The target is the staphylococcal signal transduction protein TRAP: MITINAIMKVNPAQRENYLELVKPLVEGANNEPGSLFYQHFEQTNEPNTFAFIERYEDEAAVEAHNNSAHFQQFFKEVSQYLVEKPEIKVLQDKA

The starting binder is a nanobody: QLQLQESGPGLVKPSETLSLTCTVSGGSIISYVNYLGWIRQPPGKGLEWIGHIILGIFPEYEPSLENRVTISVDTSKNQFSLKLSSVTAADTAVYYCARFDLIRRRYHRGQGTLVTVSS

A model of the two together, with the target as the first chain:
Amino acid sequence: MITINAIMKVNPAQRENYLELVKPLVEGANNEPGSLFYQHFEQTNEPNTFAFIERYEDEAAVEAHNNSAHFQQFFKEVSQYLVEKPEIKVLQDKA
Amino acid sequence: QLQLQESGPGLVKPSETLSLTCTVSGGSIISYVNYLGWIRQPPGKGLEWIGHIILGIFPEYEPSLENRVTISVDTSKNQFSLKLSSVTAADTAVYYCARFDLIRRRYHRGQGTLVTVSS
Repeated sequence: MITINAIMKVNPAQRENYLELVKPLVEGANNEPGSLFYQHFEQTNEPNTFAFIERYEDEAAVEAHNNSAHFQQFFKEVSQYLVEKPEIKVLQDKA
Repeated sequence: QLQLQESGPGLVKPSETLSLTCTVSGGSIISYVNYLGWIRQPPGKGLEWIGHIILGIFPEYEPSLENRVTISVDTSKNQFSLKLSSVTAADTAVYYCARFDLIRRRYHRGQGTLVTVSS
């Protein structure tokens, strides 16, 4: 089982554009067979700082998400809305 | 899993631009769990990190090289590249393309290619 946390710091002027971009990503990710959890949150004390919390069955499931149209589309457009690079942490459970 | 293969000229003249390409197979160059980049080993020295690119669009470079280095991506060919401008003899090294595997938290590098900066 693989857990991914991604932190996105969004330009306040681009907040609504970012949130619209996130919608098809979250919908697509939750329809993936190997996606066990995929949710998008905002930090309560820091507006426009968002987190993706993601869980996948295995490495093949992560690769399927990585190659999906909804992930690739999100990637093509998201950088224009961010104030800095995303922070990505990956944890692997040995089961 | 991703496999990496370096290509490019082995000889570059001083003041010119060193240009290398890494061809990626076994998966997409745009990867959430692999950072793709370059390292080098000058003769008689240890490995030196040059830089990497995150998600194909967010480069990070070694600060001492930042003004001379560009890492770029060609998604249509599943390739990424290194350009290092204004080279000197100090840039002679074995150059490796590399991936940092975020799941296993380790580097995997290609076989490397020697680039000599000489007149």

The site combines target helices, bearing Asn66, Phe71, Phe75 and Ser79, with strands bearing Ile4, Glu54 and Ile88 and a loop around Lys85. The nanobody meets it with its loops CDR1, CDR2 and CDR3. Residues are numbered sequentially along each chain, without an antibody scheme. All structures and binding effects here are computed, and none has been checked by experiment. Each candidate is compared with the parent sequence, meaning the best design so far.

Does Ile103→Trp in CDR3 strengthen binding to the target? No, predicted binding gets much weaker. The isoleucine rests against target Ile2, Glu59, Val90 and Gln92, whereas with tryptophan the binder has no reliable placement. The large indole may not fit there. Ile103 stays.

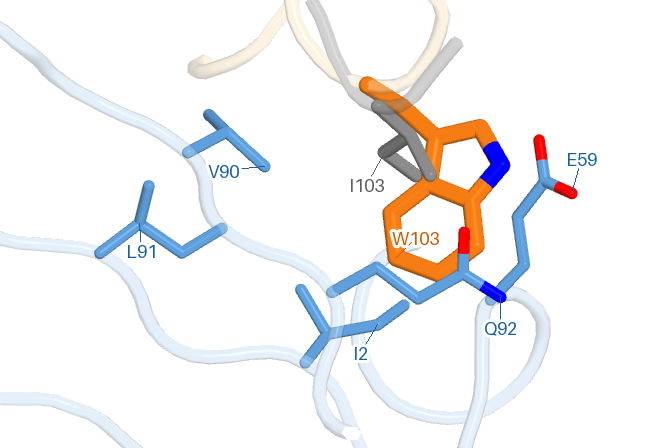
Ile103→Trp, with the old side chain in gray, the new one in orange, and target residues including Ile2, Glu59 and Val90 in blue. Here and below, any dashes link polar atoms that lie close in one sampled model; only those that persist from model to model count as bonds in the text.

What would you expect from Tyr32→Asp in CDR1? Expect much weaker binding. The tyrosine nestles among target Ile4, Ala6, His65, Phe71 and Ile88 and hydrogen bonds to target Glu54. No dependable complex emerges with aspartate, which plausibly leaves this largely nonpolar pocket underfilled and brings a negative charge near the glutamate. The swap is dropped.

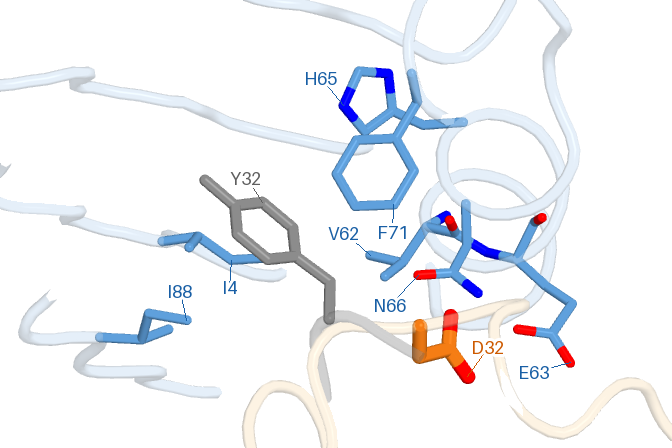
Tyr32→Asp laid onto the parent's pose, near target Ile4, His65, Asn66 and Phe71.

Does the Ser28→Gly variant bind more tightly than the parent sequence? No, it is predicted to bind about as tightly. This CDR1 serine only grazes target Asn66, Asn67 and Gln72, and glycine makes no lasting contact, so there seems little to lose. Ser28 stays.

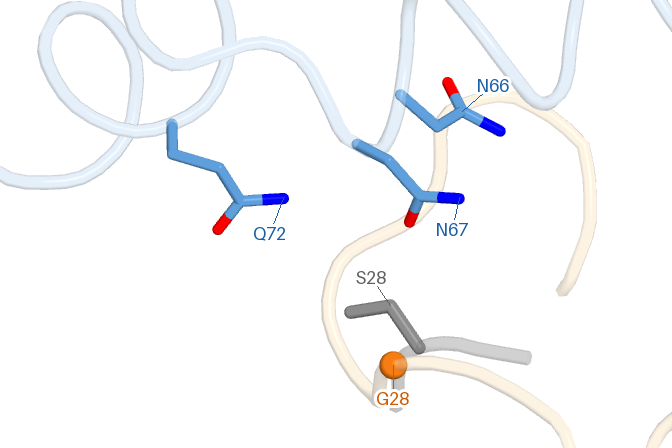
Ser28→Gly beside target Asn66, Asn67 and Gln72.

Does Gly26→Ala in CDR1 strengthen binding? No, predicted binding stays about the same. Glycine just brushes target Glu63, and alanine finds no consistent partner, suggesting that the added methyl lies outside the working interface. The parent sequence is unchanged.

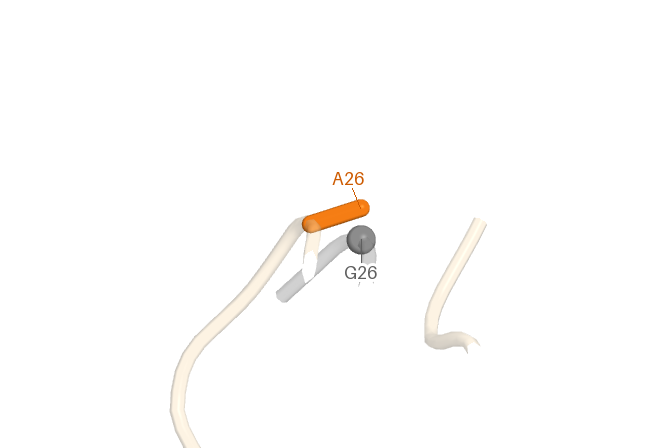
Gly26→Ala, with no target residue near enough to be drawn.

What would you expect if Val33→Phe in CDR1 and Leu102→Val in CDR3 were applied together? Expect weaker binding. Phe33 keeps the valine's contact with target Val62 and also reaches target Val90, but the shorter Val102 holds only Val90 and gives up target Ile88. Binder Ile54 also leaves target Lys85. Added bulk in one loop apparently fails to offset these losses, although either swap could be responsible. Neither is kept.

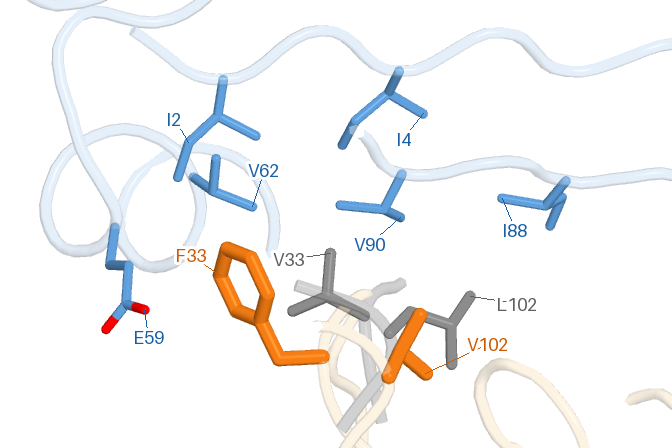
Val33→Phe and Leu102→Val among target Val62, Ile88 and Val90.

Does the Ile57→Asn variant bind more tightly than the parent sequence? Yes, it is predicted to bind more tightly. In CDR2, the isoleucine lies against target Phe75 and Ser79. Asparagine lets go of the ring but hydrogen bonds to the serine, whose hydroxyl probably suits an amide better than a hydrocarbon. CDR1 adjusts too: binder Ile30 reaches target Phe71, and a hydrogen bond from binder Ser31 to target Asn66 replaces those from the loop's backbone. This candidate becomes the parent sequence.

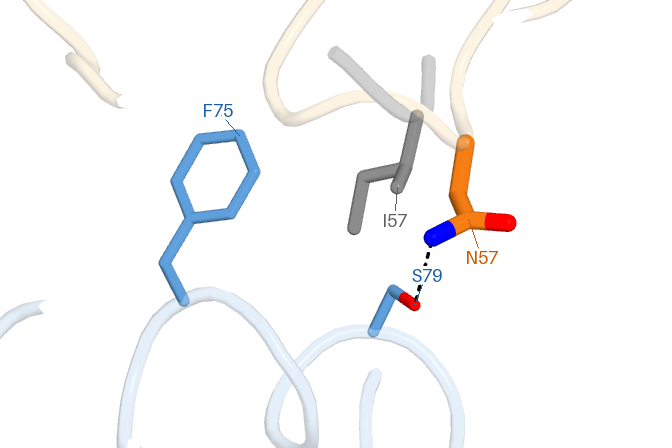
Ile57→Asn next to target Phe75 and Ser79.

Do Ser28→Asn in CDR1 and Phe58→Leu in CDR2 strengthen binding? No, predicted binding gets weaker. Asn28 turns a glancing contact with target Asn67 into a hydrogen bond. However, Phe58 spreads across target Ser79, Leu82, Glu84, Lys85 and Pro86, and leucine reaches only Ser79 and Lys85. Packing also thins at binder Tyr32, Asn57 and Glu60. Losing the broad ring may outweigh the new bond, and both swaps are discarded.

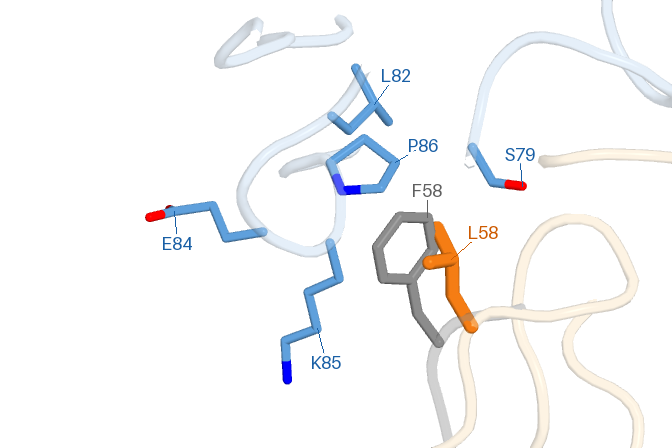
Phe58→Leu against target Ser79, Leu82, Glu84, Lys85 and Pro86.

What would you expect from Leu55→Thr, Phe58→Val and Glu60→Gln, all in CDR2? Expect much weaker binding. In the parent, Leu55 touches target Phe75 and Pro86, Phe58 covers the target loop, and Glu60 forms a salt bridge with target Lys85. The candidate cannot be placed with confidence. Shrinking nonpolar side chains while removing the charge probably takes away too much of CDR2's grip, so the parent sequence stands.

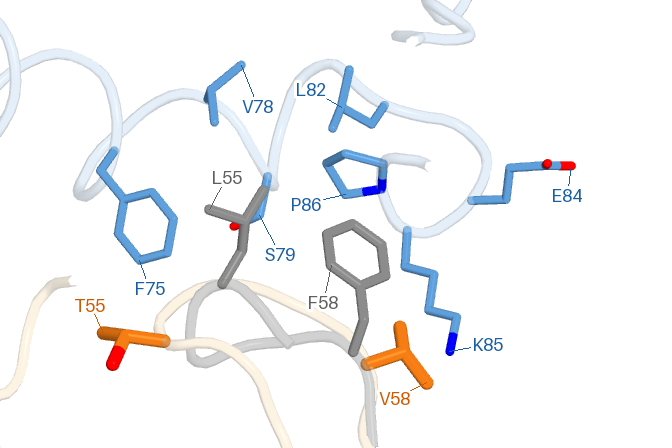
Phe58→Val and Leu55→Thr near target Phe75, Ser79, Lys85 and Pro86.

Does the variant with Ile30→Asn, Tyr32→His and Asn57→Gly bind more tightly than the parent sequence? No, about as tightly in the prediction. Asn30 loses the isoleucine's contact with target Phe71 but hydrogen bonds to target Gln72. His32 fills less of the pocket than tyrosine, yet bonds to target Asn66 as well as Glu54. Gly57 forfeits the bond to target Ser79. Gains and losses may cancel, and no swap is carried forward.

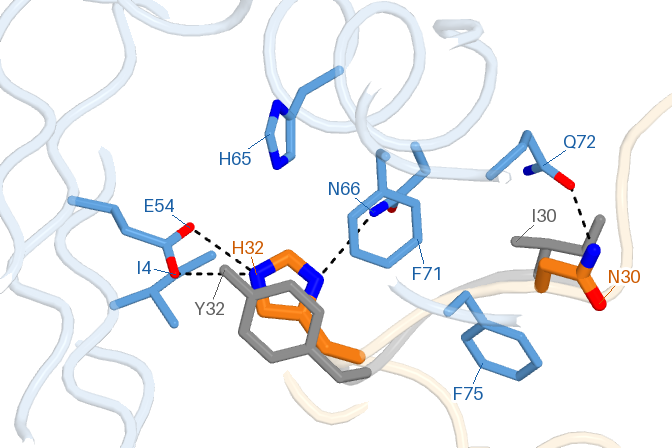
Tyr32→His and Ile30→Asn among target Glu54, Asn66, Phe71 and Gln72.

Do Ser31→Val, Tyr32→Phe and Phe58→Asn strengthen binding? No, predicted binding gets far weaker. The CDR1 swaps remove the hydroxyls that bond to target Asn66 and Glu54, while the CDR2 swap removes the ring lying on the target loop. Any of these could matter, and with no trustworthy structure for the candidate, the new contacts are unknown. All are dropped.

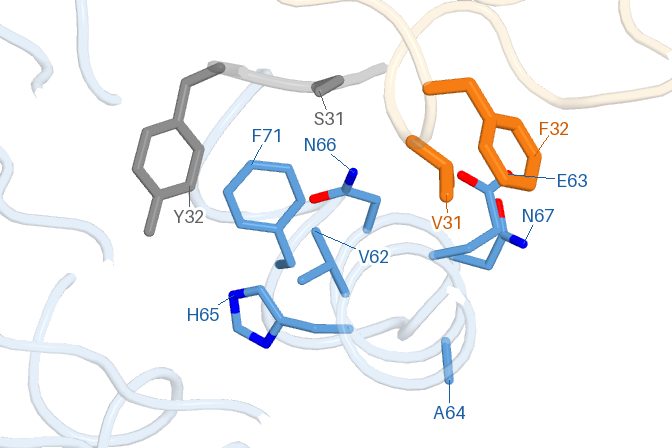
Tyr32→Phe and Ser31→Val overlaid on the parent's pose, near target His65, Asn66 and Phe71.

What would you expect if Ser31→Thr and Tyr32→His were applied to CDR1? Expect much stronger binding. Threonine keeps the serine's hydrogen bond to target Asn66, and its branched side chain may steady the loop. Histidine gives up the tyrosine's contacts with target Ala6 and Ile88 but stays against Ile4 and Phe71, hydrogen bonding to both target Glu54 and Asn66. A compact ring with polar nitrogens seems suited to this mixed pocket. His32 brings no net gain alongside Asn30 and Gly57, however, so the credit here goes to the pair. Both enter the parent sequence.

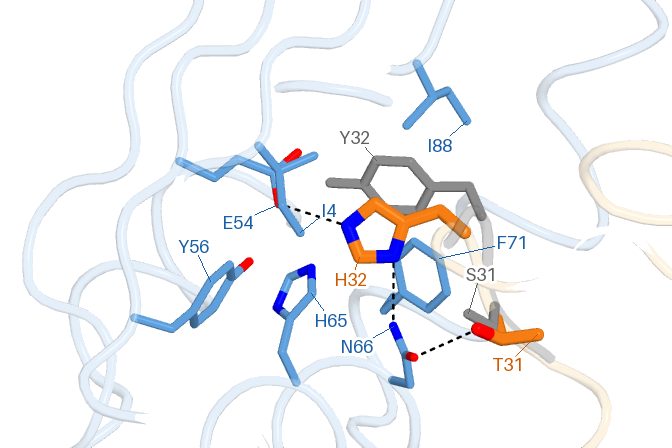
Tyr32→His and Ser31→Thr with target Ile4, Glu54, Asn66 and Phe71.

Does the Ile30→Val variant bind more tightly than the parent sequence? No, it is predicted to bind about equally well. Either side chain at this CDR1 position sits against target Phe71, Gln72 and Phe75, so the extra carbon of isoleucine appears dispensable. Ile30 stays.

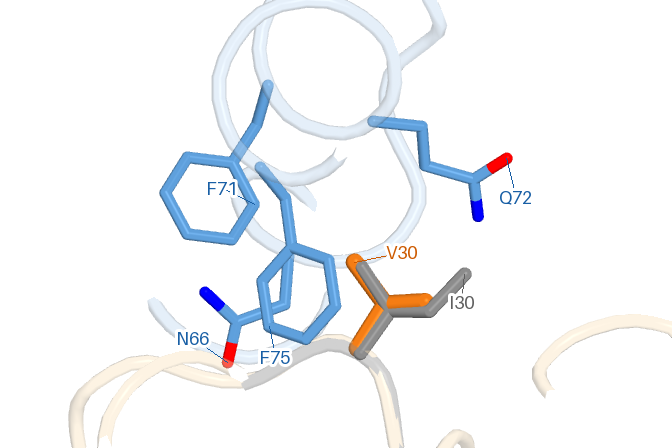
Ile30→Val against target Phe71, Gln72 and Phe75.

Do Ser28→Thr and Tyr35→Phe in CDR1, with Leu55→Met in CDR2, strengthen binding? Yes, they strengthen predicted binding. Thr28 settles against target Asn66, where serine only skims Asn67, and position 35 scarcely meets target Ile88 with either ring. Met55 keeps the leucine's contact with target Phe75 and trades Pro86 for Phe74 and Ile88. Its flexible chain may fit better into this nonpolar patch, though its share of the gain is not isolated. All three swaps join the parent sequence.

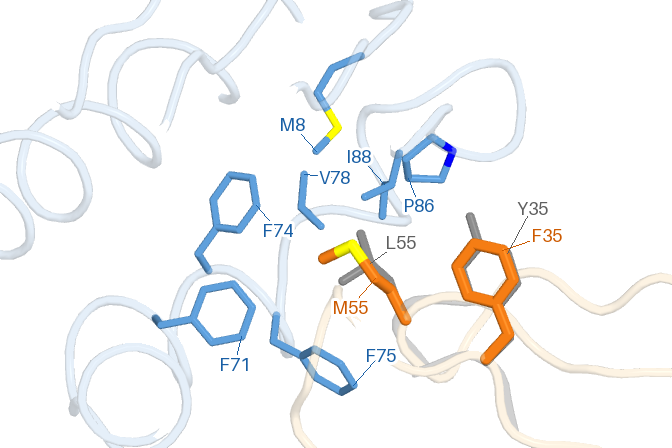
Leu55→Met and Tyr35→Phe near target Phe74, Phe75, Pro86 and Ile88.

What would you expect from Ile30→Val, Met55→Trp and Gly56→Trp? Expect much weaker binding. Val30 preserves the isoleucine's contacts. In CDR2, Trp55 adds target Val78 and Pro86 to the methionine's partners, and Trp56 lies on target Phe75 and Lys76, where glycine hardly touches. Binder Glu60 loses its packing against target Lys85, but the contacts do not explain so large a drop. Adjacent tryptophans may strain the loop. The candidate is set aside.

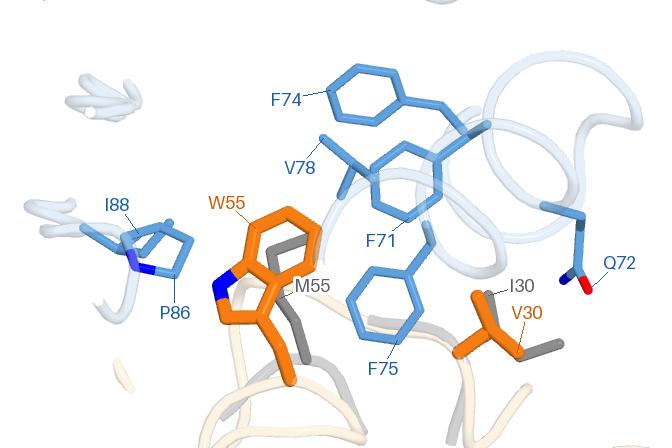
Met55→Trp and Ile30→Val among target Phe71, Phe74, Phe75 and Val78.

Does the variant with Phe35→Asp and Phe58→Tyr bind more tightly than the parent sequence? No, less tightly in the prediction. Asp35 loses a faint contact with target Ile88. Tyr58 gains a hydrogen bond to the backbone of target Ser79 but leaves Leu82, and binder Met55 slips off target Phe74. The cost could come from lost packing or from a charge unsettling the base of CDR1. Neither swap is kept.

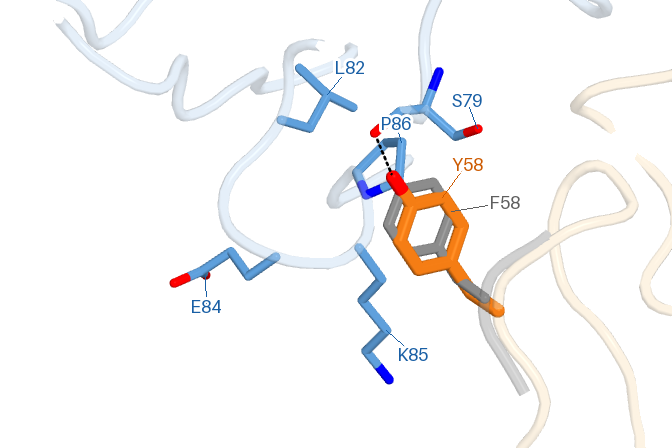
Phe58→Tyr beside target Ser79, Leu82 and Lys85.

Do Thr28→His and Thr31→Tyr in CDR1 strengthen binding? No, predicted binding gets much weaker. His28 loses the threonine's contact with target Asn66 and merely brushes Asn67. Tyr31 reaches target Phe75 but now bonds to Asn66 through the backbone. Farther away, binder Met55 and Ile103 lose target Phe74 and Gln92, respectively, hinting that the larger rings shift how the binder sits. Both threonines stay.

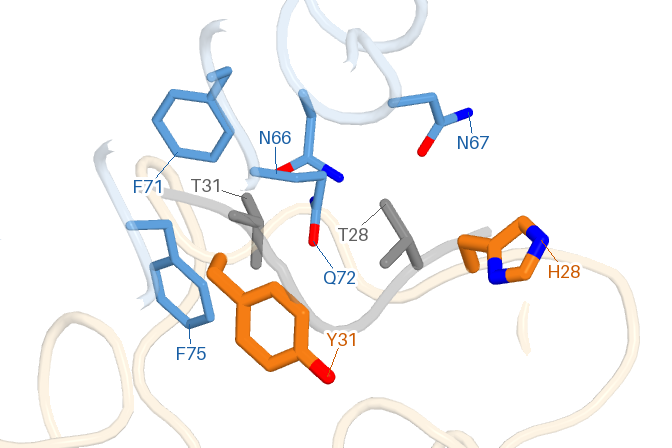
Thr31→Tyr and Thr28→His near target Asn66, Asn67 and Phe75.

What would you expect if Thr31→Tyr were paired with Glu60→Gln instead? Expect much weaker binding again. Tyr31 touches target Asn66 without the threonine's hydrogen bond, and neutral Gln60 stays against target Lys85 without the salt bridge. Binder Thr28, Val33 and Met55 also lose contacts, despite small gains nearby. Both candidates with Tyr31 fare poorly, which casts suspicion on bulk there without proving it the cause. The parent sequence is retained.

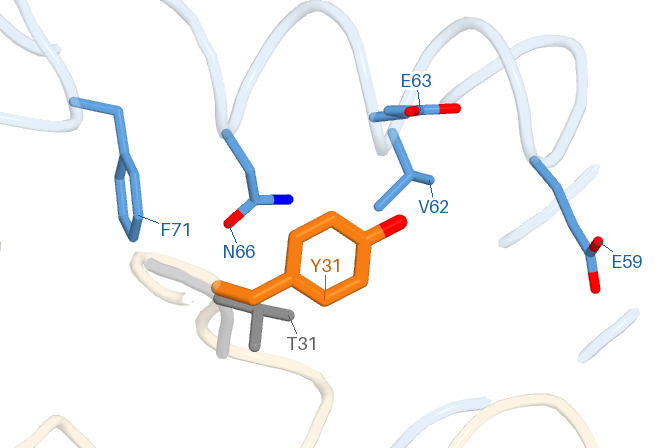
Thr31→Tyr beside target Val62, Glu63 and Asn66.

Does the variant with Thr28→Asp, Thr31→Ser and Ile103→Tyr bind more tightly than the parent sequence? No, it is predicted to bind far less tightly. Asp28 leaves target Asn66, while Ser31 keeps the hydrogen bond to it. Tyr103 retains the isoleucine's partners and even bonds to target Gln92. However, binder Asp101 now lies near the like-charged target Glu59, and binder Met55 loses target Phe74. As with tryptophan, a large ring at 103 may be hard to accommodate, though the other swaps could contribute. None is adopted.

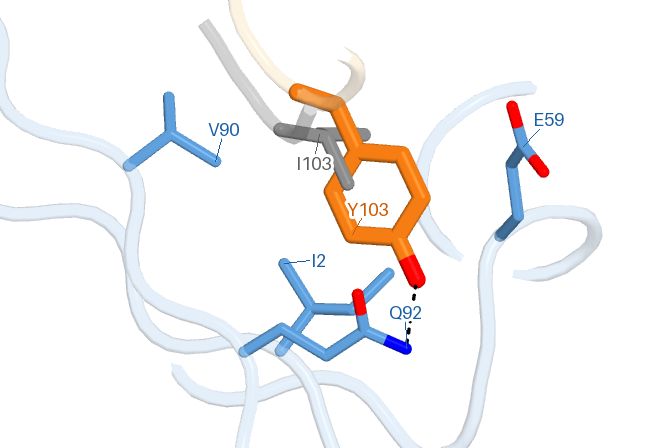
Ile103→Tyr among target Ile2, Glu59, Val90 and Gln92.

Does Gly56→Pro in CDR2 strengthen binding? No, predicted binding gets weaker. Glycine only grazes target Phe75, while proline rests on target Val78 and Ser79, so contacts alone do not account for the result. The loop may need a backbone shape that glycine allows and proline does not. Gly56 stays.

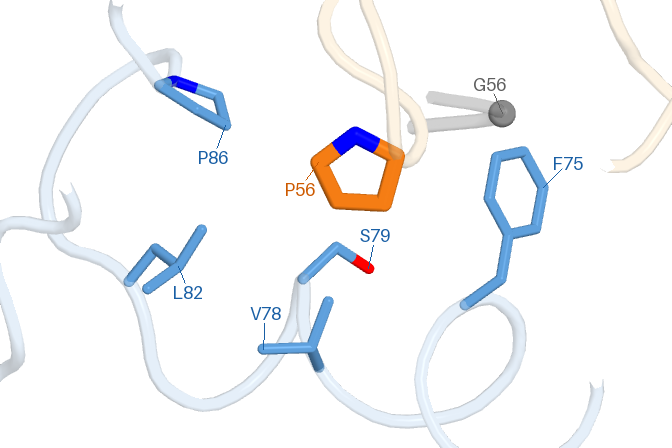
Gly56→Pro, with the parent binder laid onto the new pose, near target Phe75, Val78 and Ser79.

The best design overall carries Ser28→Thr, Ser31→Thr, Tyr32→His, Tyr35→Phe, Leu55→Met and Ile57→Asn. Its interface is modeled with confidence, and its predicted binding is much stronger than that of the starting nanobody.

Its sequence is: QLQLQESGPGLVKPSETLSLTCTVSGGTIITHVNFLGWIRQPPGKGLEWIGHIIMGNFPEYEPSLENRVTISVDTSKNQFSLKLSSVTAADTAVYYCARFDLIRRRYHRGQGTLVTVSS

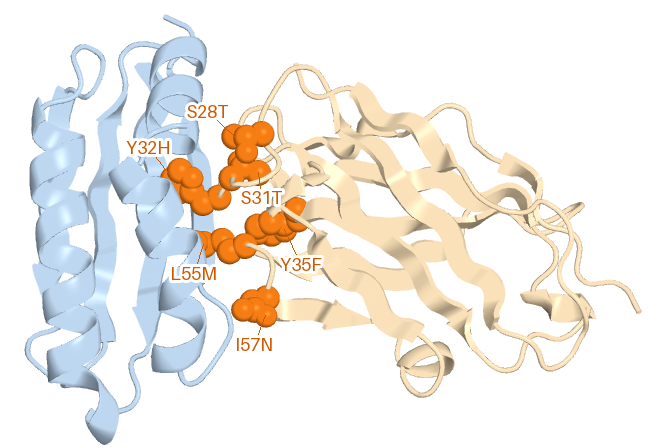
The final complex, with the target in pale blue, the binder in pale orange, and side chains that differ from the start as orange spheres.

For this target, the predictions favor a CDR1 that combines modest size with hydrogen bonding. Binder Thr31 and His32 work best as a pair, with the small hydroxyl side chain meeting target Asn66 and the polar ring linking target Glu54 and Asn66 while resting on Ile4 and Phe71. Isoleucine or valine serves at position 30, against target Phe71 and Phe75.

In CDR2, they favor a flexible nonpolar side chain such as methionine at 55, reaching target Phe74, Phe75 and Ile88, followed by glycine at 56 and asparagine at 57 beside target Ser79. Phenylalanine at 58 covers the target loop, and an acid at 60 pairs with target Lys85, although the evidence for 55, 58 and 60 comes only from combined swaps. In CDR3, they favor aliphatic Leu102 and Ile103 on the target strands around Val90. Binder Arg104, never varied, forms a salt bridge with target Glu59.

The predictions argue against aspartate at 32, proline at 56 and tryptophan at 103 and, less directly, against large rings at 31, 55 or 56, a smaller side chain at 58, and loss of the charge at 60. Added bulk often makes new contacts here while predicted binding falls, so the better prospect is a side chain that matches its partners and leaves the neighboring contacts in place.